# Designing a minibinder for a winged helix-turn-helix regulator

The target is a winged helix-turn-helix transcriptional regulator from Oceanipulchritudo coccoides, or possibly one domain of it.

Target sequence: MMRLLSHPERLKILCHLGVEGELNVGEILKRIPLSGSALSQHLAKLRKEGLVQTRKDRQTIYYRVGREDVMEILATLHGLYCEN

The site spans helices, strands and a loop. It offers hydrophobic side chains (Val25, Leu29, Ile61), polar ones (Ser37, Ser40, Gln41, Tyr63) and basic ones (Lys45, Arg47, Lys48, Lys56). The binder has 69 residues and meets the site mainly through helix 1, supported by helices 2 and 3.

Starting binder: MSEEGYEDFLYAIRDLLSLAINDEDQEKKGEKVAEDFAKENPEASEEEYFKVAEETVEKLIEEKKAENQ

Folding the sequences together gives this model.
């Protein structure tokens, strides 16, 4: 959690996934102003830390919040941190 | 190359390709490039993986454009 707070883009990614369930890279880019490459790098860190999980549908990868404790924190703090 | 780094490489290729092309053949070509890069560069850093992934996807997109013309 503490390293996540030092990376505001990663927190925003998790907030959107928590609210919306699952998103692919193209859908995330519509919500967060990043390049595809930068987003992919953030997603790799989140996946490595177990903060997101993936599901493949055809050639498309969908991302979701991968931990129940993170989902609970995001739901509790949504109005304070996720609405920017 | 770590197992996590290789996995990140594959995800980067798939994610970036899906923005422009949603084609199984191009996905397999990208996976082949990732496999060959990992064998030739066992000590490559994570940053090198993402740079190569970006370059690979750019080349695959250009190849697809050429096929369509």
């Amino acid at each position: 959690m503490m390293r996540l707070l030092s990376h505001p883009e990663r927190l925003k990614i998790l907030c959107h996934l928590g609210v919306e369930g699952e998103l692919n890279v193209g859908e995330i880019l519509k919500r967060i102003p990043l390049s595809g490459s930068a987003l992919s790098q953030h997603l790799a860190k989140l996946r490595k830390e177990g903060l997101v999980q993936t599901r493949k549908d055809r050639q498309t990868i969908y991302y979701r919040v991968g931990r129940e404790d993170v989902m609970e924190i995001l739901a509790t703090l949504h109005g304070l941190y996720c609405e920017n | 190359m770590s197992e996590e780094g290789y996995e990140d490489f594959l995800y980067a290729i798939r994610d970036l390709l899906s923005l422009a092309i949603n084609d199984e053949d191009q996905e397999k070509k990208g996976e082949k490039v990732a496999e060959d890069f990992a064998k030739e560069n066992p000590e490559a850093s994570e940053e090198e993986y993402f740079k190569v992934a970006e370059e690979t996807v750019e080349k695959l997109i250009e190849e697809k454009k050429a096929e369509n013309q």

All structures and binding changes here are computational predictions, unconfirmed by measurement. Each variant mutates the binder and is compared with the best design so far.

## p.Asp15Arg and p.Phe50Leu

Binder Asp15 touches target Val25 and hydrogen-bonds to Tyr63, while binder Phe50 rests against target Gln41 and Ala44. The variant is predicted to bind much more weakly and is dropped. It has no reliable pose. A long cation may fit poorly at position 15, but the leucine could also be responsible.

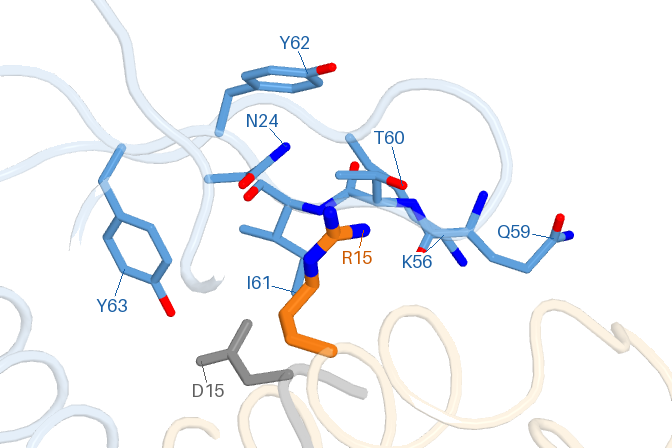
p.Asp15Arg overlaid on the earlier pose near target Ile61 and Tyr63, with the old side chain gray, the new one orange and target residues blue. Throughout, dashed lines are the polar contacts of just the one model drawn; the description keeps to bonds found in a majority of the models.

## p.Asp8Asn, p.Asp15Lys, p.Asp23Leu and p.Phe50Trp

Binder Asp8 forms salt bridges with target Arg47 and Lys48, and binder Asp23 grazes target Gln59. Positions 15 and 50 start as above. With these mutations, predicted affinity falls steeply, and the variant is discarded. No dependable pose emerges. Removing acids and adding lysine plausibly suits this basic site badly, though no mutation is isolated.

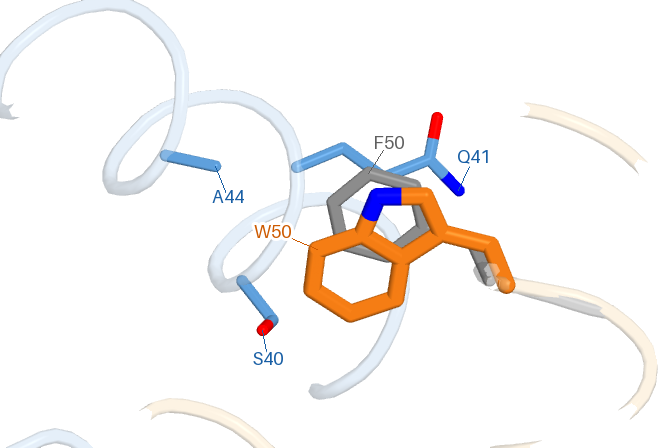
p.Phe50Trp overlaid on the earlier pose beside target Ser40, Gln41 and Ala44.

## p.Ala12His and p.Asn41His

Binder Ala12 only brushes target Ser40, and Asn41, in a binder loop, has no lasting contact. The model suggests higher affinity, so both mutations are kept. His12 lies against target Ser37 and hydrogen-bonds to Ser40. Binder Asp15 also gains a bond to that serine, and binder Leu16 reaches target Ser37. Since His41 makes no steady contact, the likelier explanation is that His12 fills a polar gap.

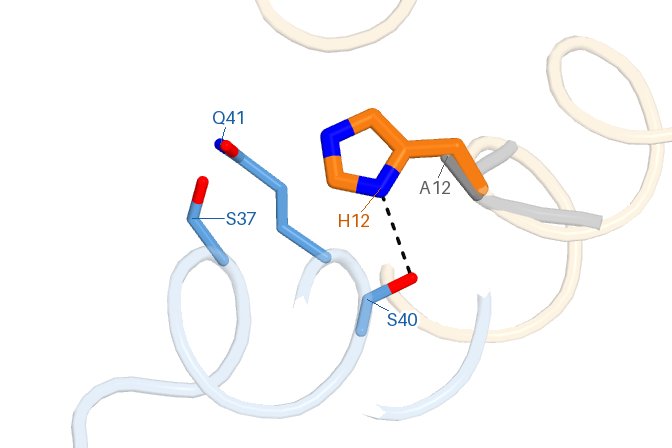
p.Ala12His with target Ser37, Ser40 and Gln41.

## p.Ser18Arg

Binder Ser18 makes glancing contact with target Gln59. Arginine greatly weakens the predicted association and is rejected. The pose becomes uncertain, perhaps because a bulky cation is unwelcome near target Lys56 and Arg58.

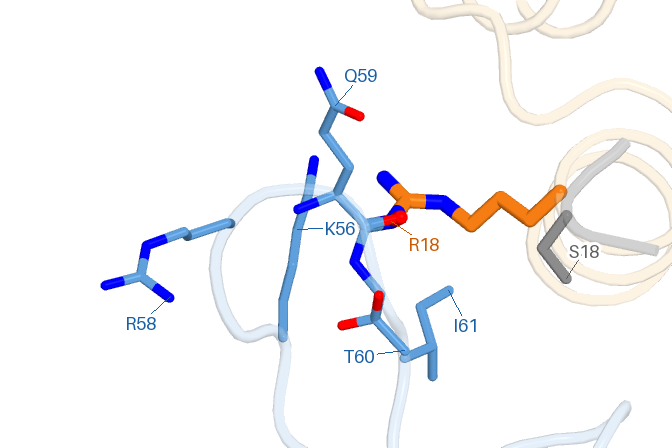
p.Ser18Arg near target Lys56, Arg58 and Gln59.

## p.Arg14Tyr

Binder Arg14 touches target Ile61 but sits close to the like charge of Lys56. The prediction is a gain in binding, and the mutation is carried forward. Tyr14 packs against both target residues. It probably relieves repulsion while offering a ring to the lysine's aliphatic stem.

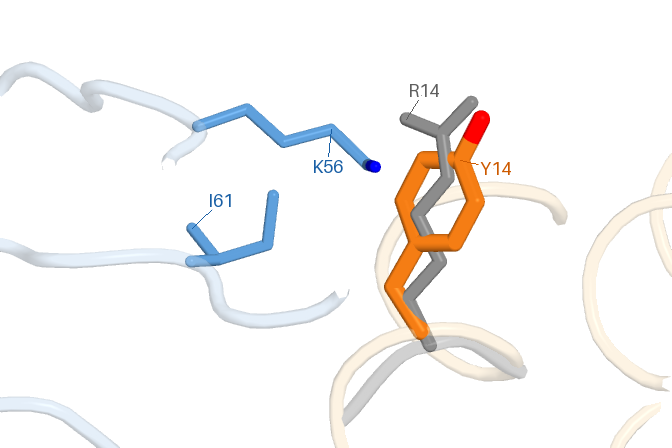
p.Arg14Tyr with target Lys56 and Ile61.

## p.Tyr11Glu and p.Glu46Ala

Binder Tyr11 contacts target Arg47, Thr54 and Ile61, with a hydrogen bond to Thr54. Binder Glu46 pairs with target Lys45 and Lys48. Binding is expected to decrease, so neither mutation stays. Glu11 keeps the hydrogen bond and adds a salt bridge to target Arg47, but Ala46 loses contact. One new ion pair apparently cannot repay the combined loss of a ring and the lysine pairings.

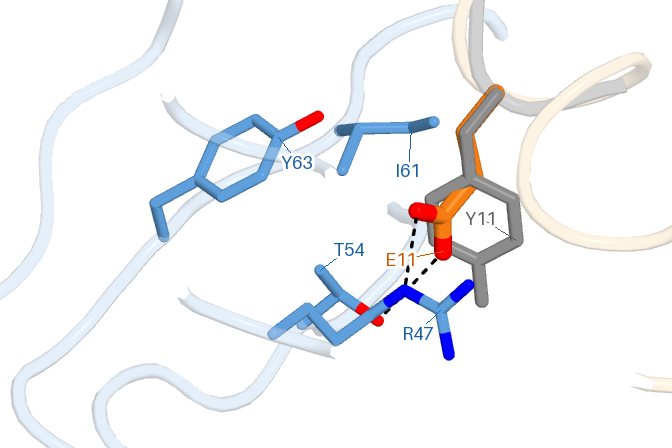
p.Tyr11Glu with target Arg47, Thr54 and Ile61.

## p.Glu7Gln, p.Asp23Gln, p.Glu24Gln and p.Glu54Ser

Binder Glu7 skims target Arg47, binder Asp23 and Glu24 skim target Gln59, and binder Glu54 hydrogen-bonds to target Ser37. The variant is modelled as a far weaker binder and is set aside. Its placement is unreliable. Stripping so much negative charge may reduce attraction to the basic site.

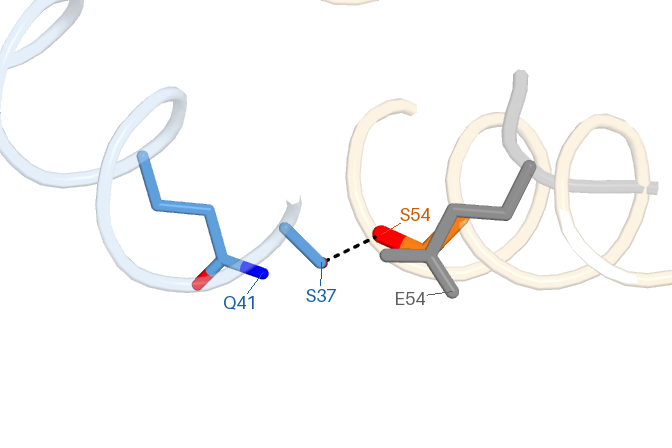
p.Glu54Ser near target Ser37 and Gln41.

## p.Gly5Asp and p.Asp25Glu

Neither binder Gly5 nor Asp25 has a steady target contact. With both mutations, predicted affinity rises, and the variant becomes the best design so far. Asp5 forms a salt bridge with target Lys48, the likely benefit, while Glu25 stays uninvolved. Binder Tyr11 loses its hydrogen bond to target Thr54, suggesting that bond is dispensable.

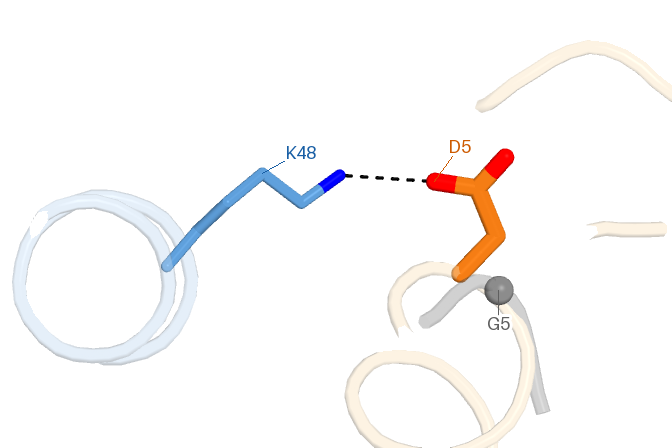
p.Gly5Asp with target Lys48.

## p.Tyr11Phe, p.Glu27Lys, p.Glu46Arg and p.Glu54Arg

Binder Tyr11 lies against target Arg47, Thr54 and Ile61. Binder Glu27 and Glu46 pair with target Lys56 and Lys45 respectively, and binder Glu54 hydrogen-bonds to target Ser37 and Gln41. The model suggests much lower affinity, and the set is dropped.

Phe11 preserves the packing, and Lys27 bonds to the backbone of target Gln59. However, Arg46 approaches the like charge of target Lys48, binder Asp8 loses its bridge to that lysine, and Arg54 disengages. The charge reversals are the probable cause.

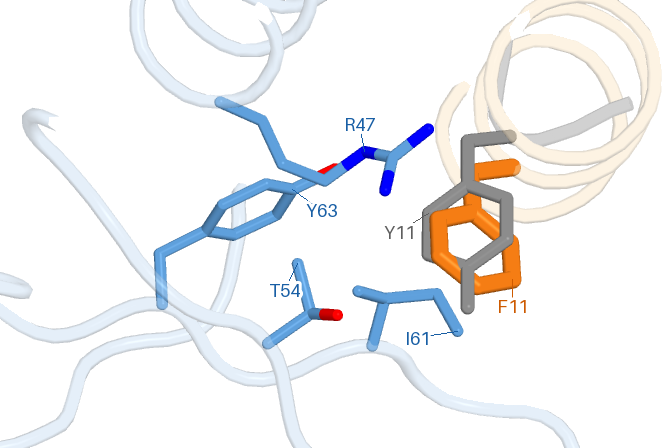
p.Tyr11Phe with target Arg47, Thr54 and Ile61.

## p.Tyr6Phe, p.Gln26Lys, p.Glu27Tyr and p.Glu47Ala

Of these binder residues, only Glu27 steadily contacts the target, pairing with Lys56 and touching Gln59. The mutations strengthen the predicted association and are all retained. Tyr27 keeps the contact with target Gln59 but gives up the salt bridge, and the other three remain unengaged. Binder Glu7 gains a bridge to target Arg47. This exchange does not clearly explain the improvement.

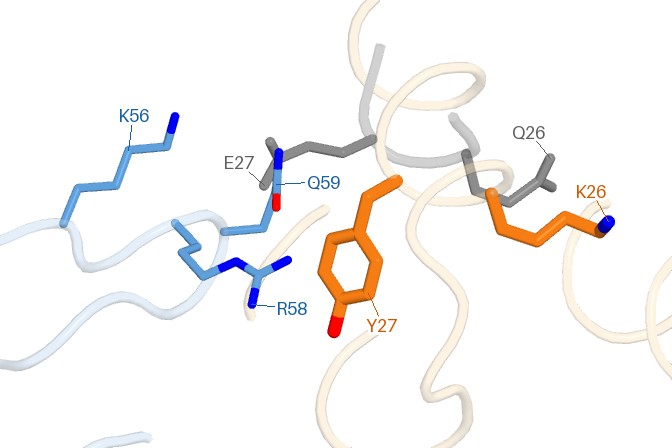
p.Glu27Tyr and p.Gln26Lys near target Lys56, Arg58 and Gln59.

## p.Glu4Asp and p.Tyr11Phe

Binder Glu4 has a backbone hydrogen bond with target Arg47 and touches Lys48. Binder Tyr11 now contacts target Thr54 and Ile61. The prediction is essentially no change in binding, and the variant is not adopted. Asp4 adds a salt bridge to target Arg47, and Phe11 touches Arg47, Thr54 and Ile61. The ring at position 11 seems to matter more than its hydroxyl.

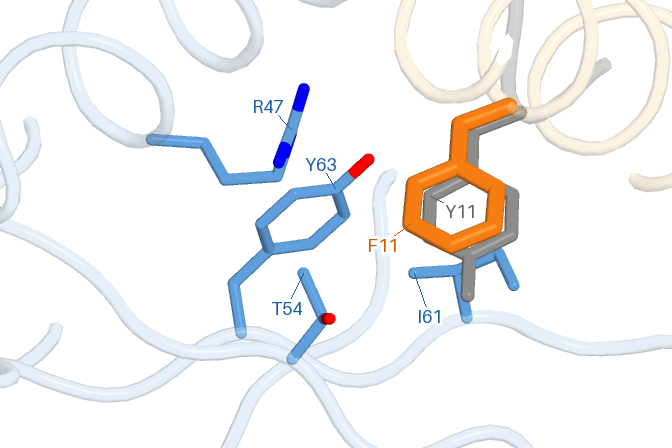
p.Tyr11Phe beside target Arg47, Thr54, Ile61 and Tyr63.

## p.Glu7Tyr, p.Asp8Ala, p.His12Asn and p.Glu46Asp

Binder Glu7, Asp8 and Glu46 form salt bridges with the target's Lys45, Arg47 and Lys48 cluster, while binder His12 engages target Ser37 and Ser40. Binding is expected to decrease sharply, and the variant is discarded. No trustworthy pose is found, plausibly because several anchors are disturbed together.

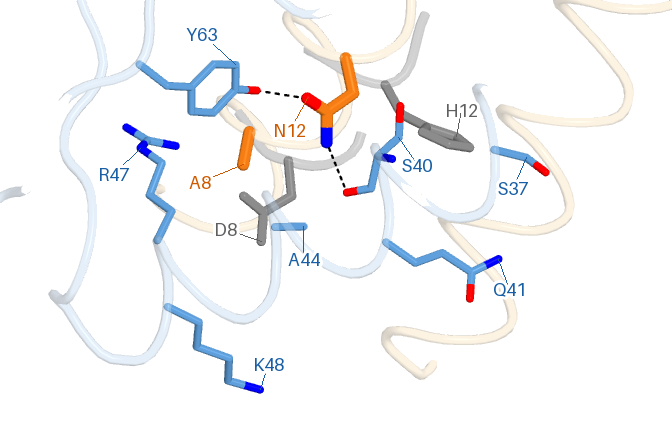
p.His12Asn and p.Asp8Ala near target Ser37, Ser40, Arg47 and Lys48.

## p.His12Ala and p.Ser18Arg

Binder His12 touches target Ser37 and hydrogen-bonds to Ser40, whereas binder Ser18 now has no persistent contact. The variant is predicted to bind far more weakly and is rejected. Ala12 hardly reaches target Ser40, and binder Asp15 loses its hold there too. Arg18 hydrogen-bonds to target Thr60, yet it was already unfavorable alone, so the loss cannot be assigned to Ala12 specifically.

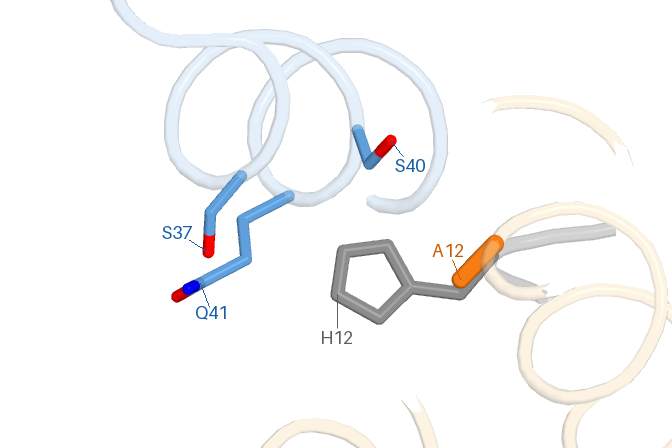
p.His12Ala with target Ser37, Ser40 and Gln41.

## p.Val57Ala

Binder Val57, in helix 3, has no regular target contact. With alanine, predicted affinity holds about steady, and valine stays. Ala57 also sits clear of the target, which probably explains the indifference.

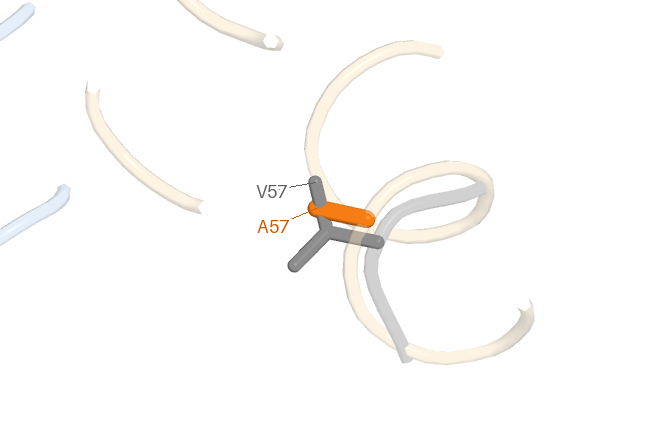
p.Val57Ala, with no target residue close enough to draw.

## p.Val57Ala and p.Ala66Lys

Binder Val57 and Ala66 both lie outside the interface. The model leaves affinity roughly where it was, so the pair is not kept. Neither new residue engages the target, suggesting that added positive charge is tolerable away from the site.

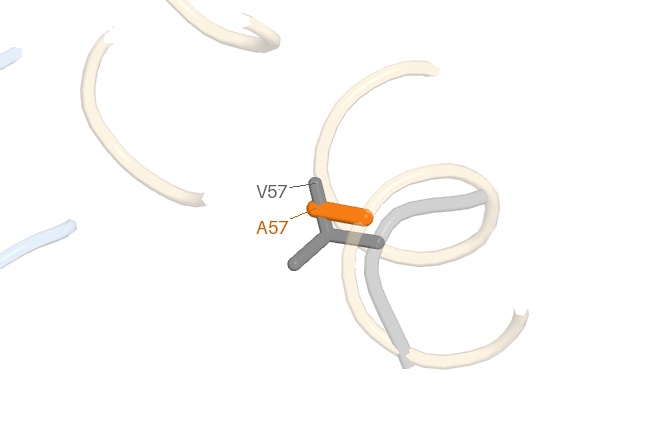
p.Val57Ala in the double variant, with no target residue nearby.

## p.Glu4Asn, p.Glu7Arg and p.Asp15Asn

Binder Glu4 contacts target Arg47 and Lys48, and binder Glu7 pairs with target Arg47. Binder Asp15 touches target Val25 and hydrogen-bonds to Ser40 and Tyr63. The mutations strengthen the predicted association and are kept.

Asn4 adds a hydrogen bond to target Arg47, and Asn15 preserves both bonds without a charge. Arg7 packs against target Arg47 despite their like charges. In binder helix 3, Glu46 regains its bridge to target Lys48, and Tyr49 hydrogen-bonds to that lysine. No mutation can be credited alone, but net charge is evidently an incomplete guide.

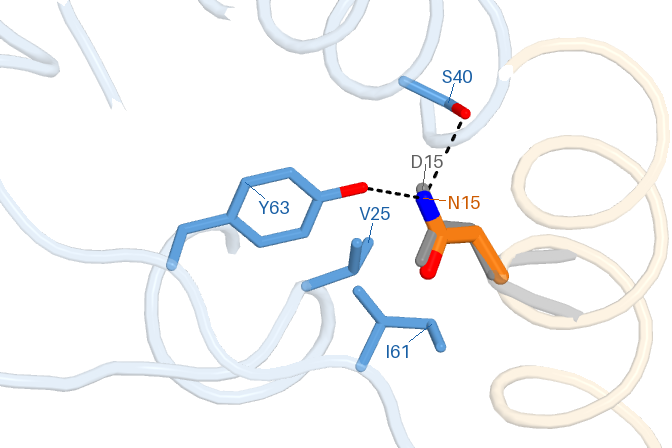
p.Asp15Asn with target Val25, Ser40 and Tyr63.

## The resulting design

This variant is the overall best, with a confidently modelled interface and much stronger predicted binding than the starting design.

Final binder: MSENDFRDFLYHIYNLLSLAINDEEKYKKGEKVAEDFAKEHPEASEAEYFKVAEETVEKLIEEKKAENQ

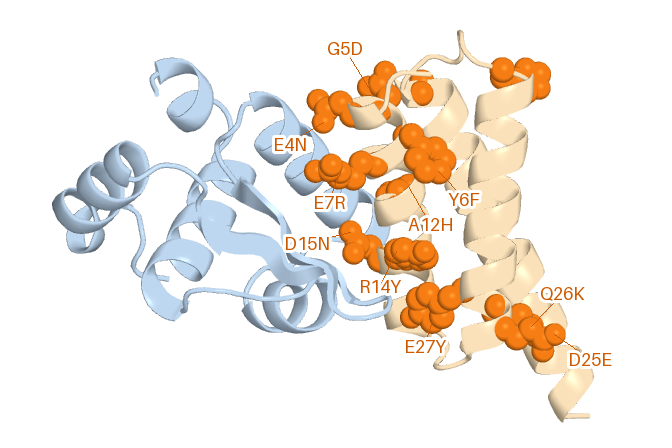
The final complex, with the target pale blue, the binder pale orange and side chains that differ from the start as orange spheres.

## What this target wants

The predictions favor acids at binder positions 5, 8 and 46, facing target Lys45, Arg47 and Lys48. They favor aromatic rings at binder positions 11 and 14, against target Ile61 and its neighbors. The target's polar patch of Ser37, Ser40, Gln41 and Tyr63 suits hydrogen-bonding partners: binder His12, Asn15 or Asp15, and Glu54. Binder Leu16, Leu19 and Phe50 supply packing throughout, though none is tested alone.

The predictions disfavor arginine at binder position 18 and prefer tyrosine to arginine at 14. With less certainty, since the mutations come in groups, they argue against long cations at 15, 46 and 54, and against removing Asp8. Binder Arg7 shows that a cation can be accommodated, so each charge is best judged by its surroundings.